Q: Which surface of the target does this minibinder cover? The target is a NifU N-terminal domain-containing protein of the NIF system for FeS cluster assembly.

Target: MSDISKLYSEKVMDHFQHPHNMGKVEDCSGKGRVGNPVCGDLMELQIKVEKSPSADGGKEIITDAKFQTFGCGAAIATSSMLTDLIIGKTIEEAKKVSNQAIIEALGGLPPVKRHCSVLAEEALEKAINDYLEVKKKGRIKI

Starting binder: DDTIDRAIDRIMELKDRYYDEFLKFEMYLFHGAGPGSSDEDEEAFRTLLRALREMRDIVEEFLEDEDLDEEDREFFRAFKRRIERMIREVERAQ

Folding the sequences together gives this model.
């Protein structure tokens, strides 16, 4: 355990000690909850989506994102970095955020901790899909 | 469905409420048997232990629900094992 902590980058340690956007989003537009049945890690991501009022054609923008995570420091850091990477992005841009992009933004993760970024990627996918399903139902109002 | 969400919300509320205690323990693990605990650290670890035991109780109660599908049951068994491992680690740190 102590040997693995020596491999944490400064960004991992900063995001672990000072996580960004931990909590819940009021009246969130989409929610993704993911658990890993092997390690027992759990993550929930909530996003708020609004149409941009700018000249970019009213694209849908993630205006807020918050997370809750039960896991180690790497899990907290990956969740925290994920929210930094997606706030301000369009839904299409956010879909491109991969586990590798999260790892790179953090300056790397020890190999045994890389599953944390996969969990974060999966939570993001579920949150976006949840939003799109709610939006689809709202547009097809019966 | 409401039962699963309520169990998760209760666990996450405990995690958020005692985040400082979780952070202190994670930092202890990073340093190994580094600088000895203060009285403040000992109190934090006792508080964390109580929180972890409450989380375990929530998961155990949820696992007694016979309507739980097998996928969710497998996850909560793994989650319980993770909580129990943390309990043992905190106990060894004291």
């Amino acid at each position: 355990m102590s040997d693995i902590s020596k491999l944490y980058s400064e960004k991992v340690m900063d995001h672990f000690q000072h996580p960004h956007n931990m909590g819940k989003v009021e009246d969130c537009s989409g929610k993704g909850r993911v658990g890993n049945p092997v390690c027992g890690d759990l993550m929930e991501l909530q996003i708020k989506v609004e149409k941009s009022p700018s000249a970019d054609g009213g694209k849908e923008i993630i205006t807020d994102a918050k997370f809750q995570t039960f896991g180690c420091g790497a899990a907290i850091a990956t969740s925290s970095m994920l929210t930094d990477l997606i706030i301000g992005k369009t839904i299409e841009e956010a879909k491109k955020v991969s586990n590798q992009a999260i790892i790179e933004a953090l300056g790397g993760l020890p190999p045994v901790k890389r599953h944390c970024s996969v969990l974060a990627e999966e939570a993001l996918e579920k949150a976006i899909n949840d939003y799109l399903e709610v939006k689809k139902k709202g547009r097809i109002k019966i | 469905d409401d039962t699963i969400d309520r169990a998760i919300d209760r666990i996450m509320e405990l995690k958020d409420r005692y985040y400082d205690e979780f952070l202190k323990f994670e930092m202890y693990l990073f340093h190994g048997a580094g600088p000895g605990s203060s009285d403040e650290d000992e109190e934090a670890f006792r508080t964390l232990l109580r929180a972890l035991r409450e989380m375990r109780d929530i998961v155990e109660e949820f696992l007694e629900d016979e309507d739980l599908d097998e996928e969710d049951r497998e996850f909560f068994r793994a989650f319980k094992r993770r909580i129990e491992r943390m309990i043992r680690e905190v106990e060894r740190a004291q």

A: The binder's helices lie across the target's strands around Arg33, Leu42 and Phe70, the neighbouring loops, and the helix bearing Met13 and Phe16. Every structure and outcome here is computed, with no experiment behind it. Each mutant is compared with the template, the best design so far.

Q: What does I8K+L29I+F79L do?

A: It is predicted to weaken binding. Ile8 lay against target Arg33 and Leu42; lysine gives up Arg33 and pairs with Glu44. Leu79 still meets target Phe70, and position 29 hardly participates. The new salt bridge may not repay the lost nonpolar packing.

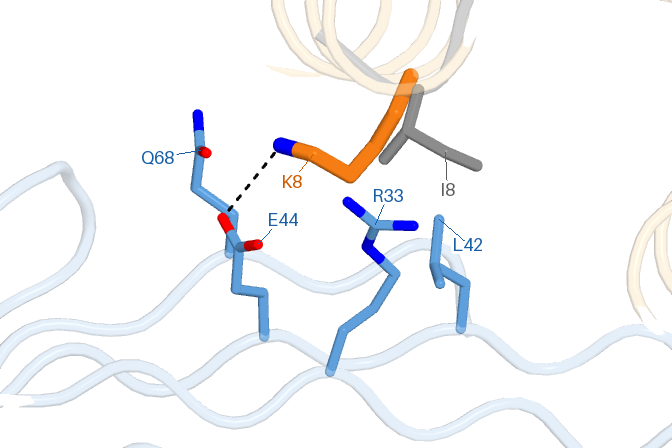
I8K near target Arg33, Leu42 and Glu44, with the old side chain gray, the new orange and target residues blue. Each close-up shows one of several predicted models, with close polar atoms joined by dashes; a bond that most other predictions lack is treated as absent in the text.

Q: And M12H+E26L?

A: Predicted binding weakens sharply, and no reliable complex emerges. Met12 nestled among target Leu42, Gln68, Thr69 and Phe70, where a polar ring may fit poorly. Glu26's contact with target Phe16 could also matter.

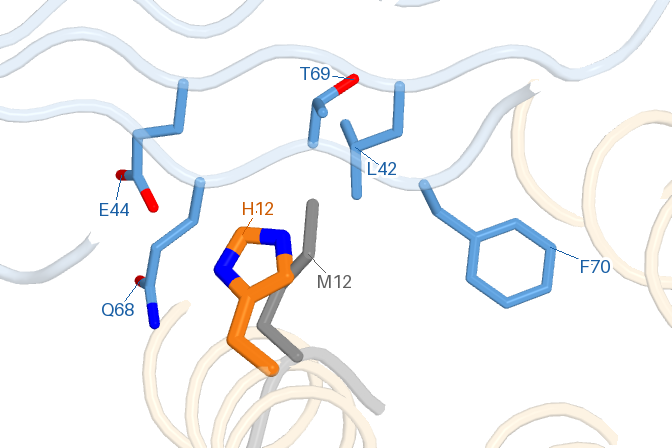
M12H with target Leu42, Gln68, Thr69 and Phe70.

Q: What about D9E+K15R?

A: Predicted binding is essentially unchanged. Both keep their charge and role: Glu9 pairs with target Lys24, while Arg15 hydrogen-bonds to the target's Thr69 backbone and touches Phe70.

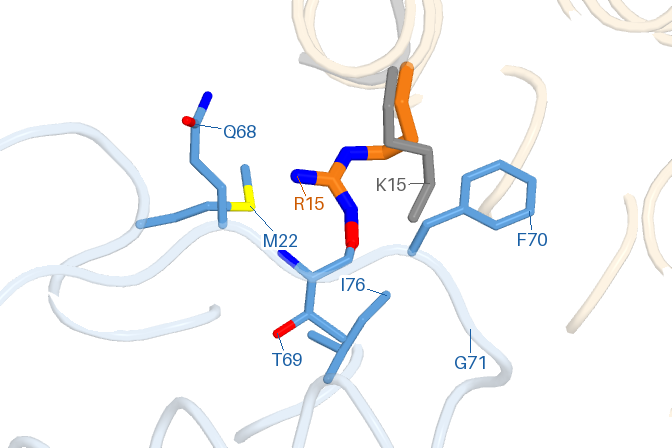
K15R with target Thr69, Phe70 and Gly71.

Q: D5E+L23D+M86K?

A: This is predicted to weaken binding greatly, leaving the placement uncertain. Glu5 retains the charge that paired with target Arg33. Likelier causes are the new charges where Leu23 met target Phe16 and Met86 met Phe70.

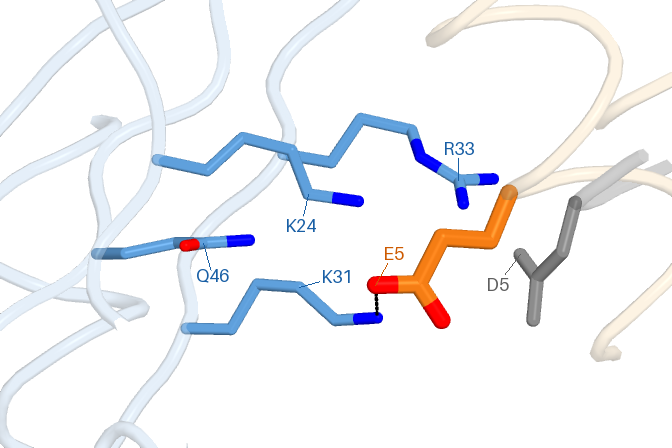
D5E with target Lys24, Lys31 and Arg33.

Q: How does K15I+Y19L+F30Y fare?

A: About level in predicted binding. Ile15 and Leu19 lose hydrogen bonds to the target backbone but still touch its Phe70 and Met22, respectively. Tyr30 adds a bond to the target's Tyr8 backbone, perhaps compensating.

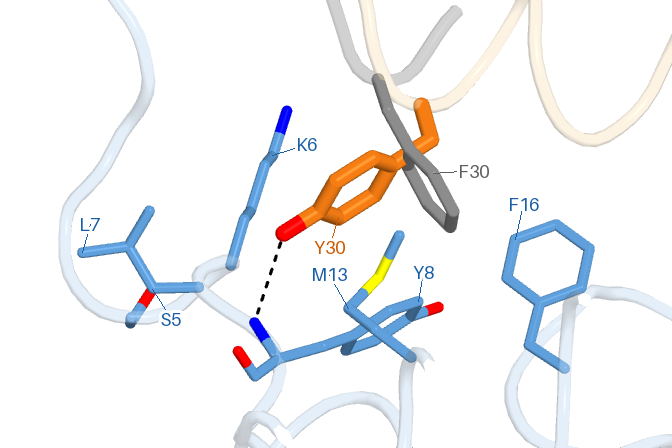
F30Y with target Ser5, Tyr8, Met13 and Phe16.

Q: M27Q+F79E?

A: Binding is predicted to weaken severely, with no dependable docking. Met27 covered target Met13, Phe16 and Gln17, and Phe79 met target Phe70. Polar replacements probably suit these greasy patches badly.

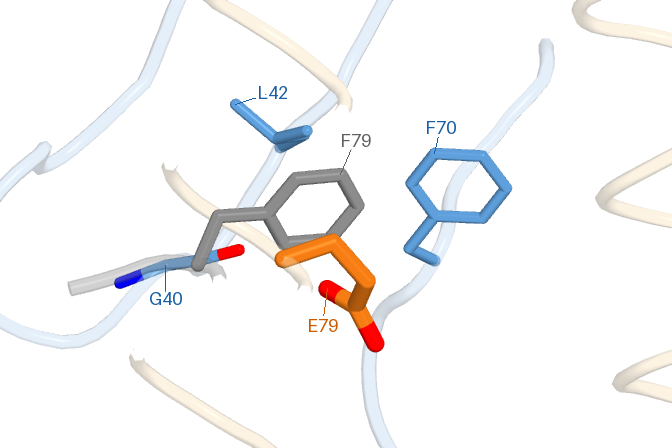
F79E with target Gly40, Leu42 and Phe70.

Q: What happens with E26V+F30A?

A: Predicted binding holds steady. Val26 still touches target Phe16, while Ala30 abandons the ring's contacts with target Ser5, Tyr8, Met13 and Phe16. Binder Phe22 shifts from target Phe70 to Phe16, possibly filling in.

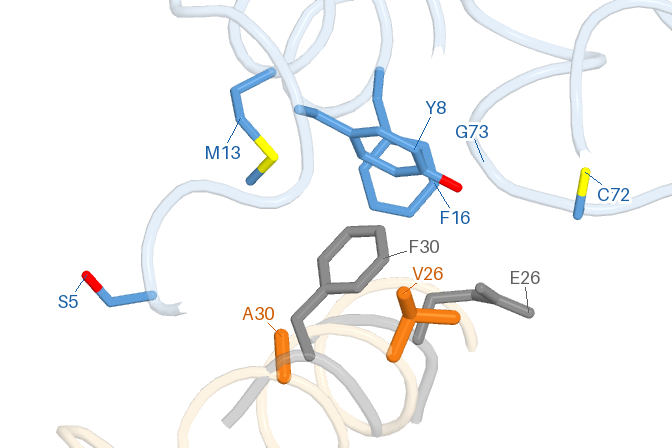
F30A+E26V with target Tyr8, Met13 and Phe16.

Q: And L23V+F30I+I83Y?

A: Little changes in predicted binding. Val23 keeps target Phe16 but loses Gln17, and Ile30 retains most of the ring's partners. Tyr83 trades packing against target Phe70 for a hydrogen bond to its backbone.

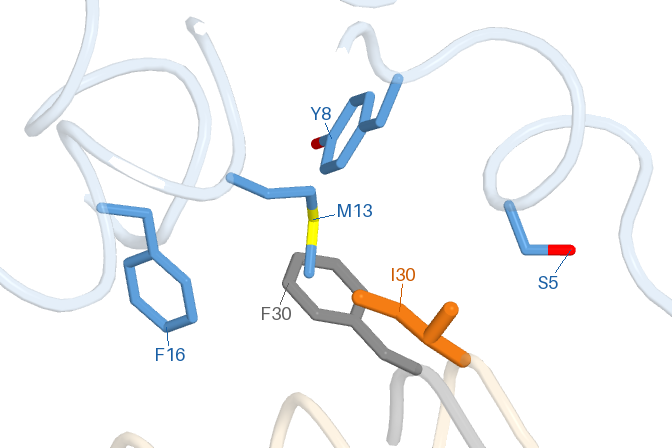
F30I with target Ser5, Tyr8 and Met13.

Q: K15R+L29M?

A: It is predicted to leave binding much the same. Arg15 keeps the bond to the target's Thr69 backbone, though it leaves Phe70. Leu29 only grazed target Ser2, so little is at stake there.

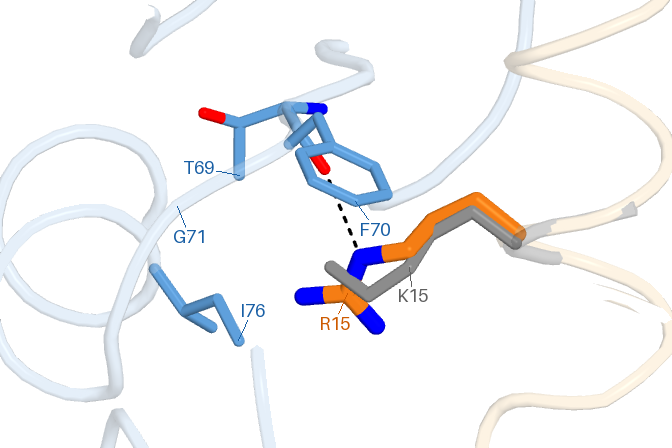
K15R with target Thr69, Phe70 and Gly71.

Q: What does L23M+F79P do?

A: It is predicted to strengthen binding and becomes the template. Met23 preserves contact with target Phe16 and Gln17. Pro79 leaves target Phe70 for Gly40 and Leu42, while binder Ile11 reaches Phe70 and Lys15 bonds to the target's Gly71 backbone. Proline can distort helices, but here its compact ring may allow closer seating; neither mutation is tested alone.

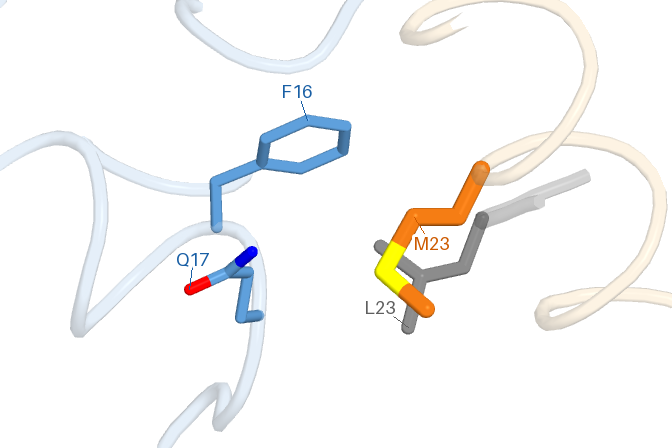
L23M with target Phe16 and Gln17.

Q: F30M+H31Y?

A: Predicted binding strengthens, so both are carried forward. Met30 touches only target Tyr8, where phenylalanine also reached Ile4 and Ser5. His31 skimmed target Ser5, whereas Tyr31 rests against Met13, and binder Glu26 gains a hydrogen bond to target Tyr8. Those additions may explain the gain.

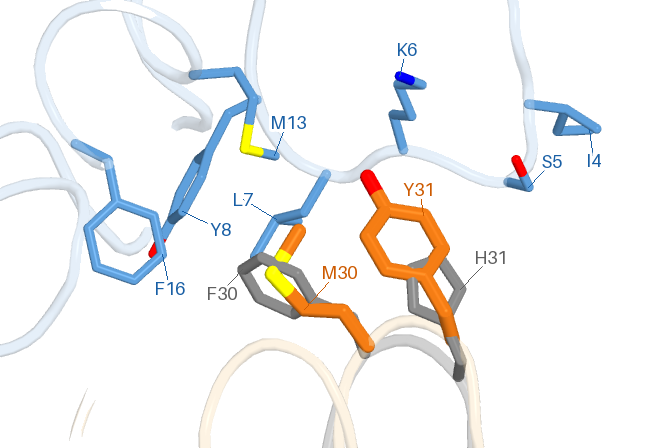
F30M+H31Y with target Ser5, Tyr8 and Met13.

Q: How about M12L+D16T+M27L?

A: The trio is predicted to strengthen binding, making it the template. Leu12 keeps target Leu42, Gln68 and Thr69, exchanging Met43 for Phe70. Thr16 preserves the hydrogen bond to target Gln68, and Leu27 moves from target Met13 to Phe16. Packing against both aromatic rings may outweigh the losses, which include the new contacts of binder Tyr31 and Glu26.

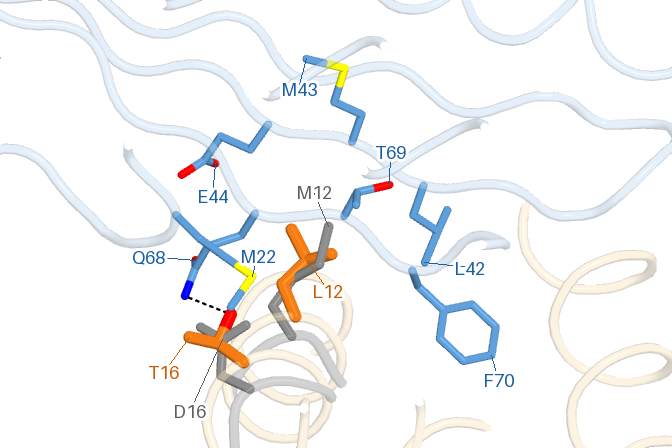
M12L+D16T with target Leu42, Gln68 and Phe70.

Q: E26L+M55A?

A: A large weakening of binding is predicted. In this template, Glu26 touches target Cys72 and hydrogen-bonds to the Gly73 backbone; leucine retains only target Phe16. Ala55 no longer reaches target Phe70, and binder Leu12 loses it too. Either mutation could be responsible.

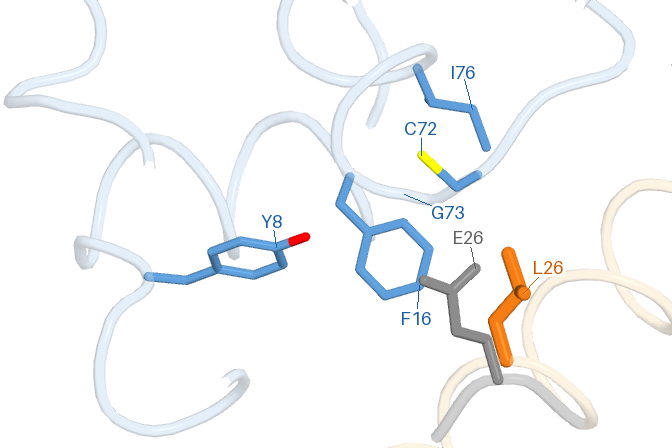
E26L with target Phe16, Cys72 and Gly73.

Q: And A78V+R81Q?

A: Predicted binding barely moves. Val78 swaps target Pro37 and Val38 for Cys39 and Gly40, apparently an even trade along that loop. Arg81 only brushed target Val38, so glutamine forfeits little.

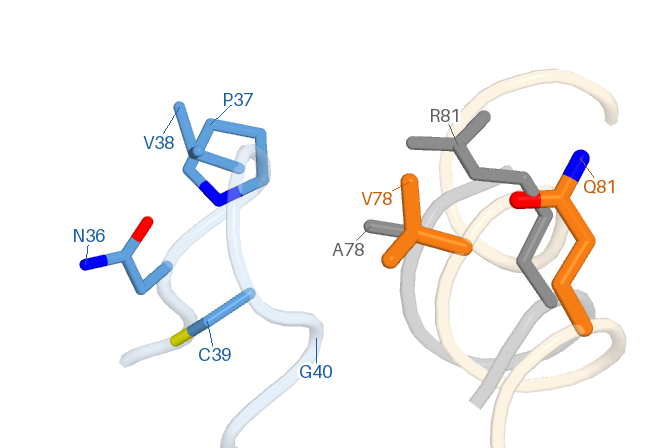
A78V+R81Q with target Pro37, Val38, Cys39 and Gly40.

Q: D5Q+E26H+M30S?

A: Together they are predicted to weaken binding greatly. Gln5 still hydrogen-bonds to target Arg33 but cannot form the salt bridge. His26 loses target Cys72 and Gly73, and Ser30 loses target Ser5 and Tyr8. Since Ala30 was tolerated earlier, the other mutations may matter more.

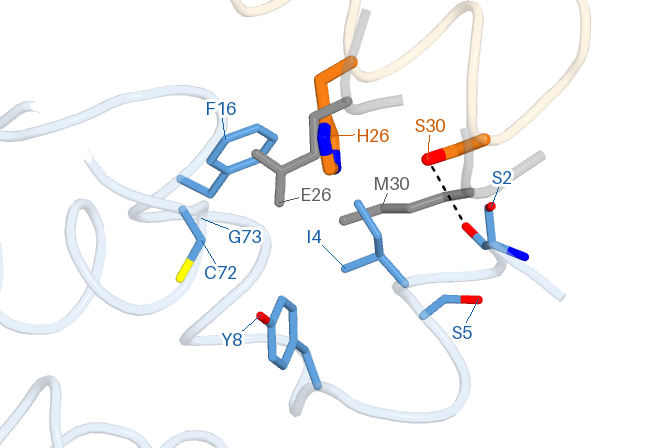
M30S+E26H with target Ser5, Tyr8, Phe16 and Gly73.

Q: What about L12D+A78L?

A: Predicted binding falls steeply. Asp12 keeps only target Gln68, losing Leu42, Thr69 and Phe70. Leu78 still finds the target's Pro37 loop, so a charge in the nonpolar site at 12 is the likelier cause.

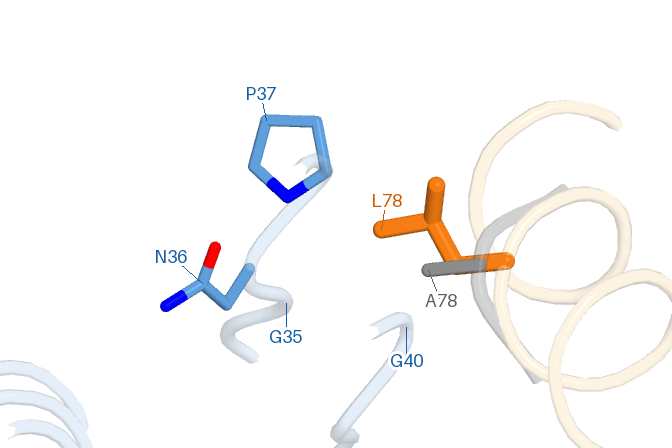
A78L with target Gly35, Pro37 and Gly40, the old binder overlaid on the new pose.

Q: D5Y+L12N?

A: Binding is predicted to weaken drastically, without a trustworthy arrangement. Tyr5 cannot form a salt bridge with target Arg33. Asn12, though uncharged, is probably too polar for target Leu42 and Phe70.

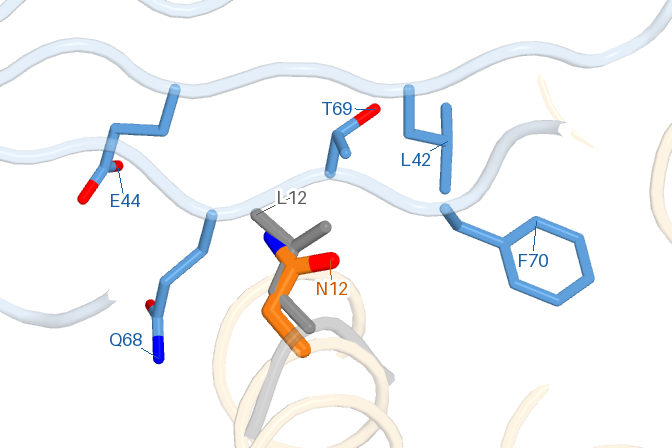
L12N with target Leu42, Gln68 and Phe70, the mutant overlaid on the template's pose.

Q: D9W+L12D+F75Y?

A: This is predicted to weaken binding heavily, and the binder finds no convincing position. Trp9 removes the charge that paired with target Lys24 and Arg33, Asp12 again replaces a nonpolar side chain, and Tyr75 adds a hydroxyl where phenylalanine met target Gly35 and Leu42. Their shares cannot be separated.

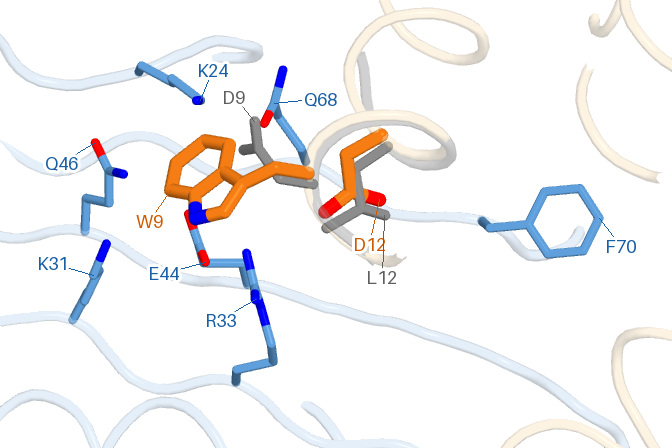
L12D+D9W with target Lys24, Arg33 and Phe70, the mutant overlaid on the template's pose.

Q: Which design is best overall?

A: The one carrying M12L+D16T+L23M+M27L+F30M+H31Y+F79P, with a confidently modelled interface and predicted binding far stronger than the start's.

Its sequence: DDTIDRAIDRILELKTRYYDEFMKFELYLMYGAGPGSSDEDEEAFRTLLRALREMRDIVEEFLEDEDLDEEDREFFRAPKRRIERMIREVERAQ

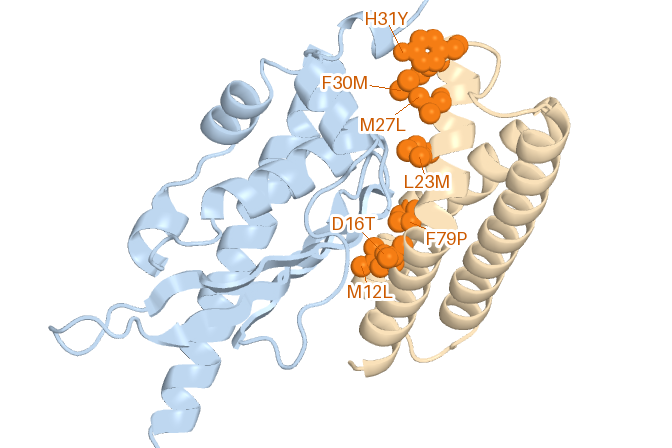
The final complex, with the target pale blue, the binder pale orange and side chains changed from the start as orange spheres.

Q: What does this target want from a binder?

A: The predictions favor nonpolar cover for its two exposed phenylalanines. Binder Ile11, Leu12, Phe22, Met55, Ile83 and Met86 surround target Phe70, while binder Tyr19, Met23 and Leu27 cover target Phe16. Compact Pro79 fits by target Gly40.

Around this core, they favor acids at binder 5 and 9 for target Arg33 and Lys24, a hydrogen-bonding group at 16 for target Gln68, and Arg82 opposite target Asp41. Glu26 looks worth keeping for its bond to target Gly73, although valine was tolerated in the starting design. Binder positions 15, 30 and 81 seem more forgiving.

Above all, they disfavor polar or charged side chains at binder 12, where every such mutant fares far worse. Similar changes at 23, 27, 79 and 86 look risky too, though all these lessons come from combined mutations.